# Mutating a minibinder against a BadM/Rrf2 family regulator

The target is a BadM/Rrf2 family transcriptional regulator from Actinomycetes.

Target sequence: MHITAKADYAVRTLLELAASADAPGKAEALAAAQNIPHKFLESVLSDLRRADLLRSRRGPDGGYWLARPAAEISVADVIRAVEGPLASVRGQRPEDVDYPGPAKPLQLVWLAVRANMRAVLEGVSLADIVADDIPPFIAELTADPAAWTRR

Starting binder: SEEAEEAFFRQMEKRLAAFRKRLKAAEGKLSKEEVEAAKAKLFAEGNEMYERFEKQERLREARERRD

Predicted complex (target, then binder):
Amino acid sequence: MHITAKADYAVRTLLELAASADAPGKAEALAAAQNIPHKFLESVLSDLRRADLLRSRRGPDGGYWLARPAAEISVADVIRAVEGPLASVRGQRPEDVDYPGPAKPLQLVWLAVRANMRAVLEGVSLADIVADDIPPFIAELTADPAAWTRR
Amino acid sequence: SEEAEEAFFRQMEKRLAAFRKRLKAAEGKLSKEEVEAAKAKLFAEGNEMYERFEKQERLREARERRD
Repeated sequence: MHITAKADYAVRTLLELAASADAPGKAEALAAAQNIPHKFLESVLSDLRRADLLRSRRGPDGGYWLARPAAEISVADVIRAVEGPLASVRGQRPEDVDYPGPAKPLQLVWLAVRANMRAVLEGVSLADIVADDIPPFIAELTADPAAWTRR
Repeated sequence: SEEAEEAFFRQMEKRLAAFRKRLKAAEGKLSKEEVEAAKAKLFAEGNEMYERFEKQERLREARERRD
């Protein structure tokens, strides 16, 4: 699995909005803060608005803001909004694959991968990250030196 | 394509990492105004790079559709 540029920037954009929730975020300021090309950010903001993760208003006092409290938006919610379902298997959901012969149990491996991805990504809210208050389960995984080793 | 987009952004991140190294190496040798100007230039160049990349991808996609 790869975290795409779109997913990475989408999370970072919403974190900027969450950190400065008292005023609407300007697209130019969001782009500069996270070093995102303006036209690419336009695509990201469009997807996030369509998924009801942010709202917008035109005009000099307008901008972007979170559609829901930061504590109610998980990292998984953001990834799904811009990339679709977690752990897609060549465009199919894991529960929908049906392999022949000795490959049949491989479906269970994909389901387990999605379960673990959900456990991590749904377990962390934007508010957790802004507060630098990462859940203990996540912190324990990253305390293992093996988590930092390239393979 | 998604692969081309990912490769482009890997290049952008390498560029940003190199820039941060240069700023650290020049610590104390640049004014605040010089640092901000360098940051603004890096960002502007990144926007130009993305626009060129996007145009090239549109041309490649148009060529592929003819077949």

All structures and mutation effects here are inferred from computational predictions, not measured.

## F9→I

F9, on the binder's first helix, packs against target residues A5, Y9, P37 and F40. Under F9→I, predicted affinity drops sharply. The mutant cannot be placed reliably on the target, perhaps because a short, branched side chain cannot cover the surface that the ring does.

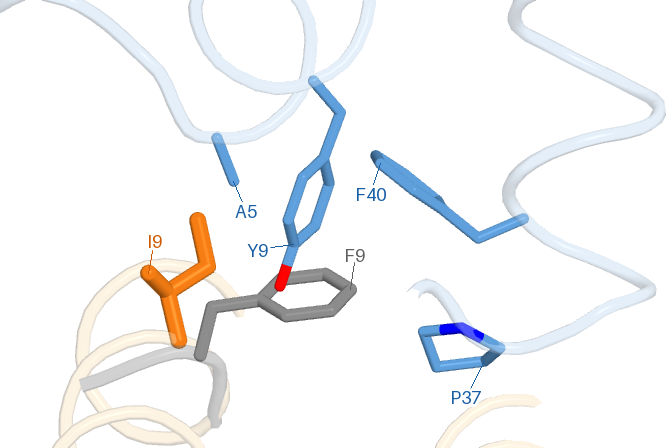
F9→I overlaid on the incumbent's pose, with the old side chain gray, the new one orange, and target A5, Y9, P37 and F40 blue. Only one of the repeated predictions is pictured each time, with dashes for its possible hydrogen bonds; the text counts only contacts that most of the models share.

## N47→L

N47, on the binder's second helix, rests against target H38 and hydrogen-bonds to its backbone. With leucine there, the complex is expected to form far less readily. No dependable pose emerges. Leucine's side chain is similar in size but cannot hydrogen-bond, which is the likely problem.

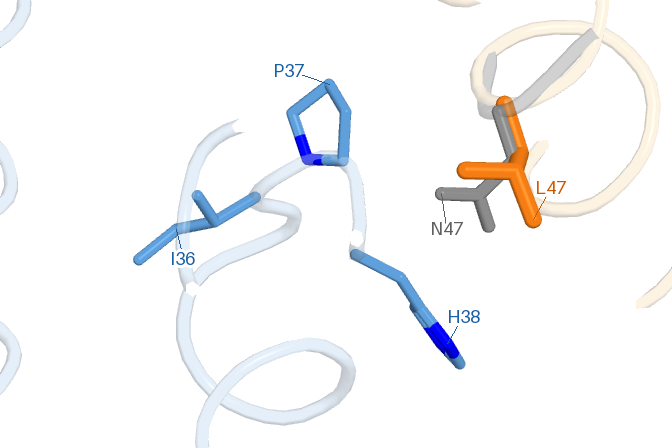
N47→L overlaid on the incumbent's pose, beside target I36, P37 and H38.

## N47→D

Aspartate gives the same neighbor of target H38 a negative charge while preserving its shape. This yields a binder predicted to grip about as firmly as the incumbent, which stays. The packing and backbone hydrogen bond both persist, suggesting that a small polar group matters more here than neutrality.

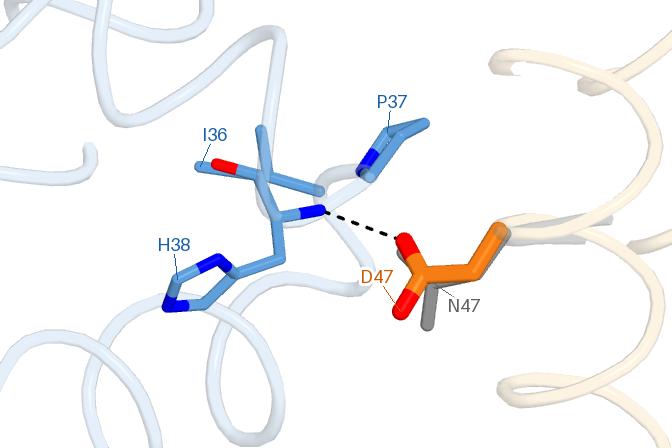
N47→D beside target I36, P37 and H38.

## N47→Y

Tyrosine puts a large ring where the binder's asparagine meets target H38. The predicted call is much weaker binding, with no convincing docked arrangement. Tyrosine can hydrogen-bond, but its hydroxyl probably reaches too far to serve the same backbone site.

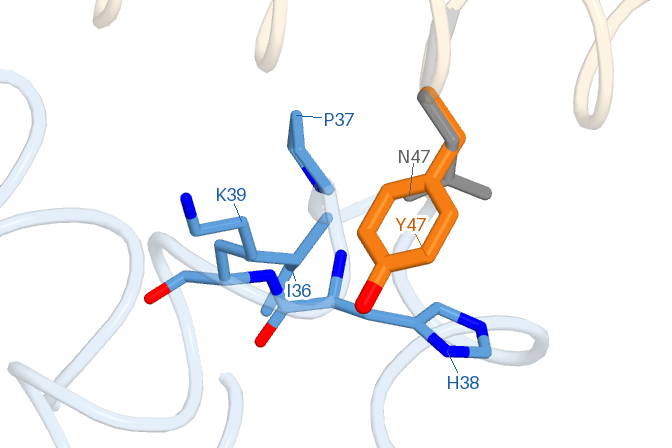
N47→Y overlaid on the incumbent's pose, beside target I36, P37, H38 and K39.

## E6→N

On the binder's first helix, E6 touches target T4 and hydrogen-bonds to the backbone of A5. For E6→N, the computed verdict is strongly unfavorable. The binder's placement becomes uncertain, plausibly because asparagine lacks the reach and charge that suit glutamate to a backbone NH.

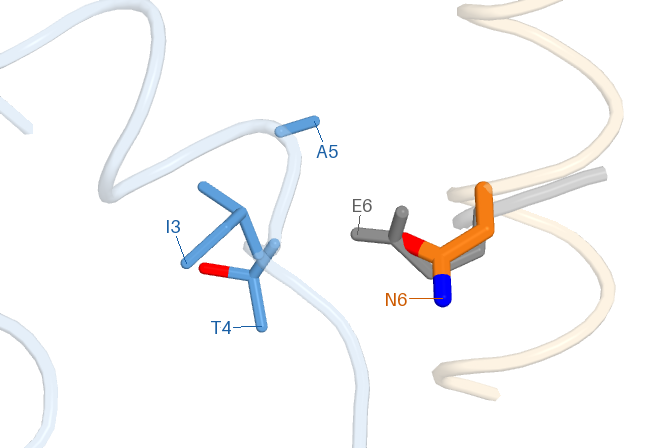
E6→N beside target I3, T4 and A5.

## L16→N

Farther along that helix, L16 only grazes target N35. Under L16→N, predicted affinity goes up, and this mutant becomes the incumbent.

N16 packs against target N35, a polar neighbor that may prefer an amide to a hydrocarbon. Elsewhere, binder E13 gains a hydrogen bond to target Y9 and a salt bridge to target R12, while binder F43 loses touch with N35. Some of the benefit may therefore be indirect.

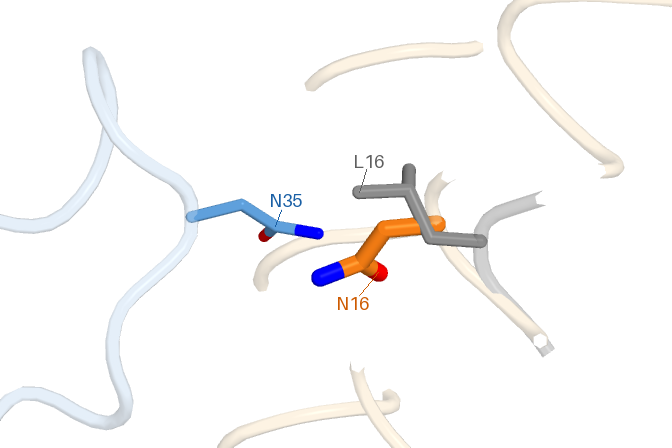
L16→N beside target N35.

## F9→L

Leucine replaces the binder ring that lies against target A5, Y9, P37 and F40. With this mutation, the complex is predicted to form far less readily, and no clear pose is found. Hydrophobic character alone appears insufficient for this patch.

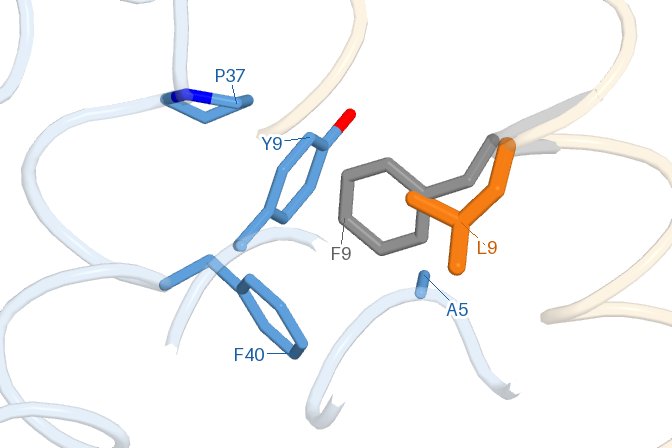
F9→L overlaid on the incumbent's pose, beside target A5, Y9, P37 and F40.

## F9→R

Arginine brings a long, positively charged side chain to the patch that binder F9 covers. The resulting binder is expected to grip far less firmly than the incumbent. It has no trustworthy pose, and burying a charge against a largely nonpolar surface would probably add to the cost of losing the ring.

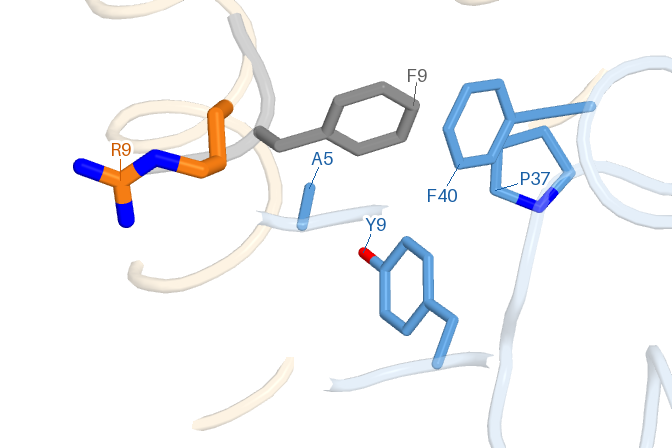
F9→R overlaid on the incumbent's pose, beside target A5, Y9, P37 and F40.

## E6→N in the L16→N background

Asparagine again replaces the glutamate that meets target T4 and A5, now in a binder carrying N16. The computed call is greatly weakened binding. Placement is again unreliable, so the contacts gained farther along the helix apparently cannot substitute for E6.

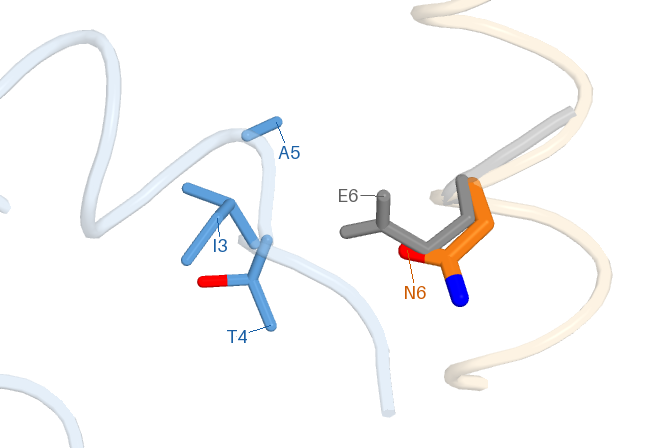
E6→N with target I3, T4 and A5.

## L42→H

L42, on the binder's second helix, makes only glancing contact with target N35. For L42→H, the predicted verdict is favorable, and the mutation joins L16→N in the incumbent.

H42 itself still hardly reaches N35, so its own contacts do not explain the gain. However, binder E13 now packs against target Y9, and binder N16 hydrogen-bonds to the backbone of target N35. The first helix may be settling a little differently.

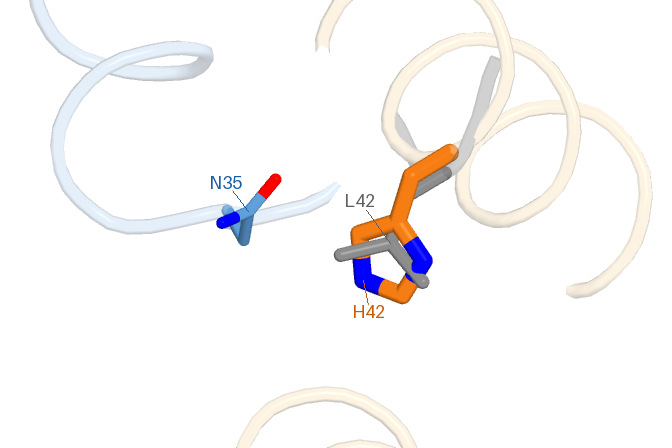
L42→H beside target N35.

## Y50→Q

Y50, on the binder's second helix, lies against target P37, K39 and F40. Under Y50→Q, modelled affinity falls steeply, leaving no well-defined pose. A flexible amide probably cannot replace the broad face that tyrosine offers these side chains.

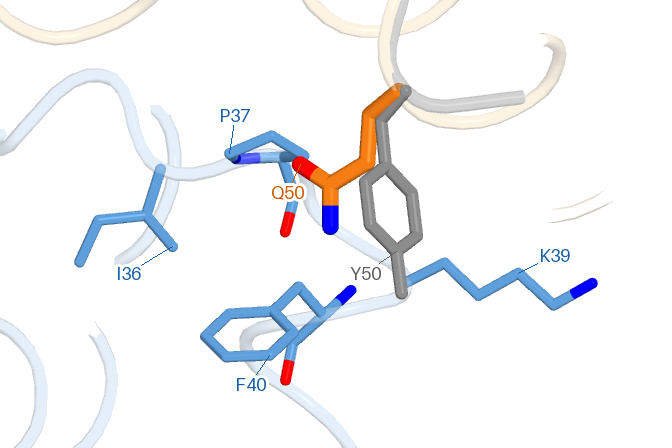
Y50→Q overlaid on the incumbent's pose, beside target I36, P37, K39 and F40.

## Y50→I

Isoleucine offers target P37, K39 and F40 a compact hydrocarbon in place of the binder's tyrosine. If the binder takes this mutation, the complex is predicted to form much less readily. Its geometry is unresolved, but the result suggests that tyrosine's reach and flat shape matter beyond simple greasiness.

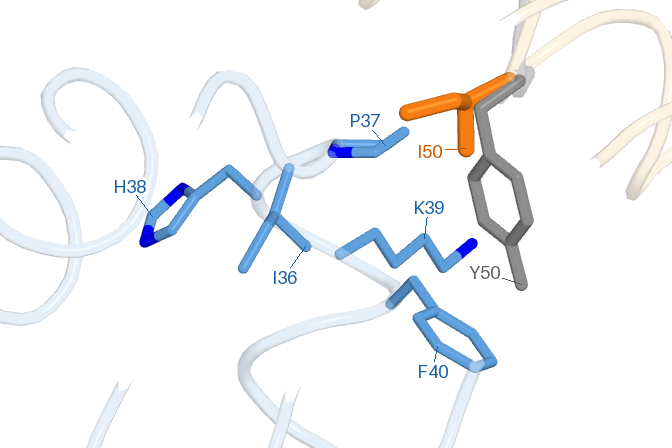
Y50→I overlaid on the incumbent's pose, beside target I36 through F40.

## E13→F

E13, on the binder's first helix, packs against and hydrogen-bonds to target Y9, and forms a salt bridge with target R12. E13→F yields a binder predicted to hold on far less firmly. No credible pose remains, likely because phenylalanine adds bulk while supplying neither polar interaction.

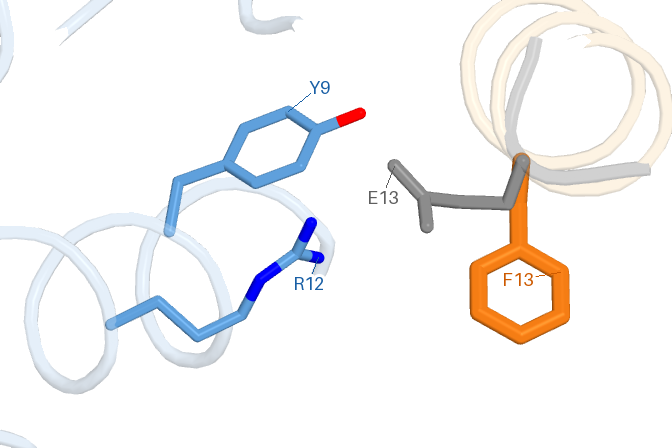
E13→F overlaid on the incumbent's pose, beside target Y9 and R12.

## E6→I

This mutation puts a nonpolar side chain where binder E6 contacts target T4 and the A5 backbone. The modelled call is a large loss of binding. The mutant cannot be docked with any certainty, consistent with a need for the hydrogen bond that isoleucine's side chain cannot make.

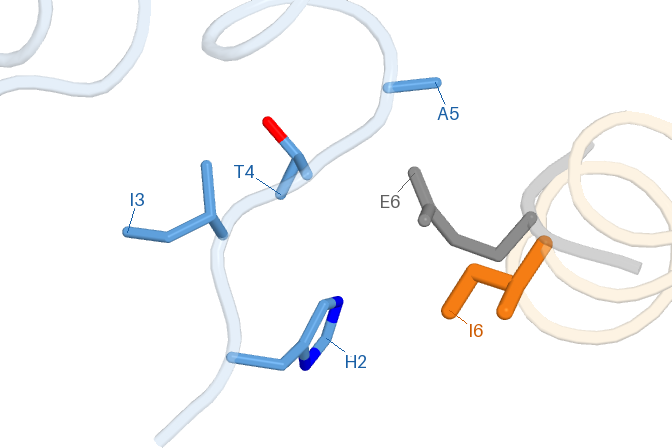
E6→I overlaid on the incumbent's pose, beside target H2, I3, T4 and A5.

## E6→S

Serine swaps the same glutamate, next to target T4 and A5, for a small hydroxyl-bearing residue. The predicted verdict is unfavorable, though the drop is milder than with asparagine or isoleucine. S6 makes no consistent contact with the target and is presumably too short to bridge the gap.

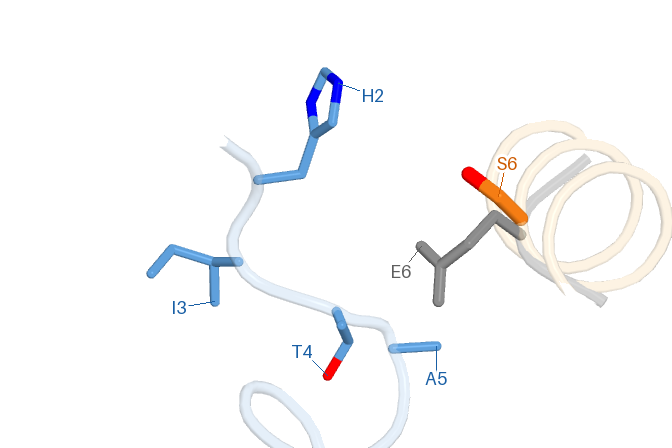
E6→S beside target H2, I3, T4 and A5.

## Y50→K

Lysine replaces the binder tyrosine that leans on target P37, K39 and F40. Under Y50→K, expected affinity goes far down, and the bound arrangement is uncertain. Loss of the ring is the likely cause, as with glutamine and isoleucine, and repulsion from target K39 may contribute.

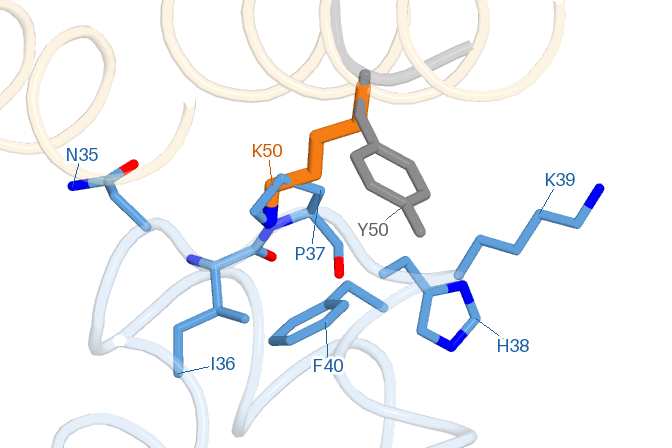
Y50→K overlaid on the incumbent's pose, beside target N35 through F40.

## M12→Y

M12, on the binder's first helix, touches target P37. With tyrosine there, the complex is predicted to form more readily, and the incumbent takes on M12→Y.

Y12 keeps the contact with target P37, adds packing against N35 and hydrogen-bonds to the N35 backbone. Tyrosine seems to suit this loop because it offers both a ring for the proline and a hydroxyl for the main chain.

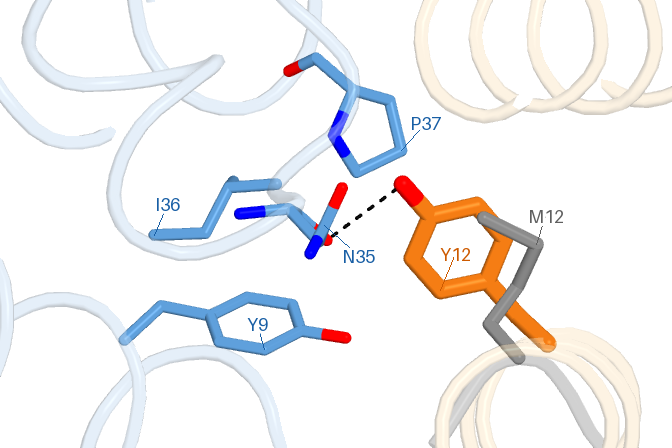
M12→Y beside target Y9, N35, I36 and P37.

## F9→W

Tryptophan enlarges the binder ring facing target A5, Y9, P37 and F40. It yields a binder predicted to grip less firmly than the incumbent, so F9 stays.

W9 keeps those partners, but binder E5 loses target F40, and binder E6 loses both its packing against target T4 and its hydrogen bond to A5. The larger ring probably holds the start of the helix away from the target.

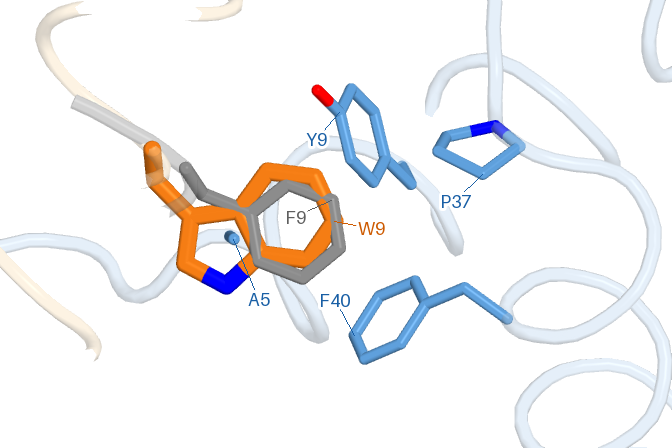
F9→W beside target A5, Y9, P37 and F40.

## The best design: M12→Y + L16→N + L42→H

Final binder: SEEAEEAFFRQYEKRNAAFRKRLKAAEGKLSKEEVEAAKAKHFAEGNEMYERFEKQERLREARERRD

This design is predicted to bind far better than the starting binder, and its interface is modelled with confidence.

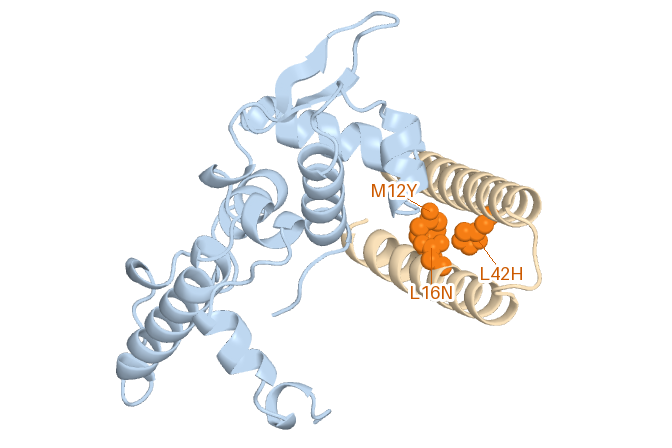
The final complex, with the target pale blue, the binder pale orange, and the side chains from M12→Y + L16→N + L42→H as orange spheres.

## What this target wants from a binder

The predictions favor aromatic packing around target P37 and F40. Binder position 9 does best with phenylalanine, ahead of aliphatic, positively charged or larger replacements. Position 50 prefers tyrosine to every nonaromatic residue tried.

Around that core, they favor side chains of the right length to hydrogen-bond with the target's backbone: binder E6 to target A5, binder Y12 and N16 to target N35, and binder N47 or D47 to target H38. Avoid shortening position 6 or making position 47 nonpolar or bulky.

At binder position 13, glutamate is favored over phenylalanine. It keeps its contacts with target Y9 in the final model, although the salt bridge to target R12 no longer appears. Histidine is favored over leucine at binder position 42 despite scarcely meeting the target, so positions at the rim deserve attention too.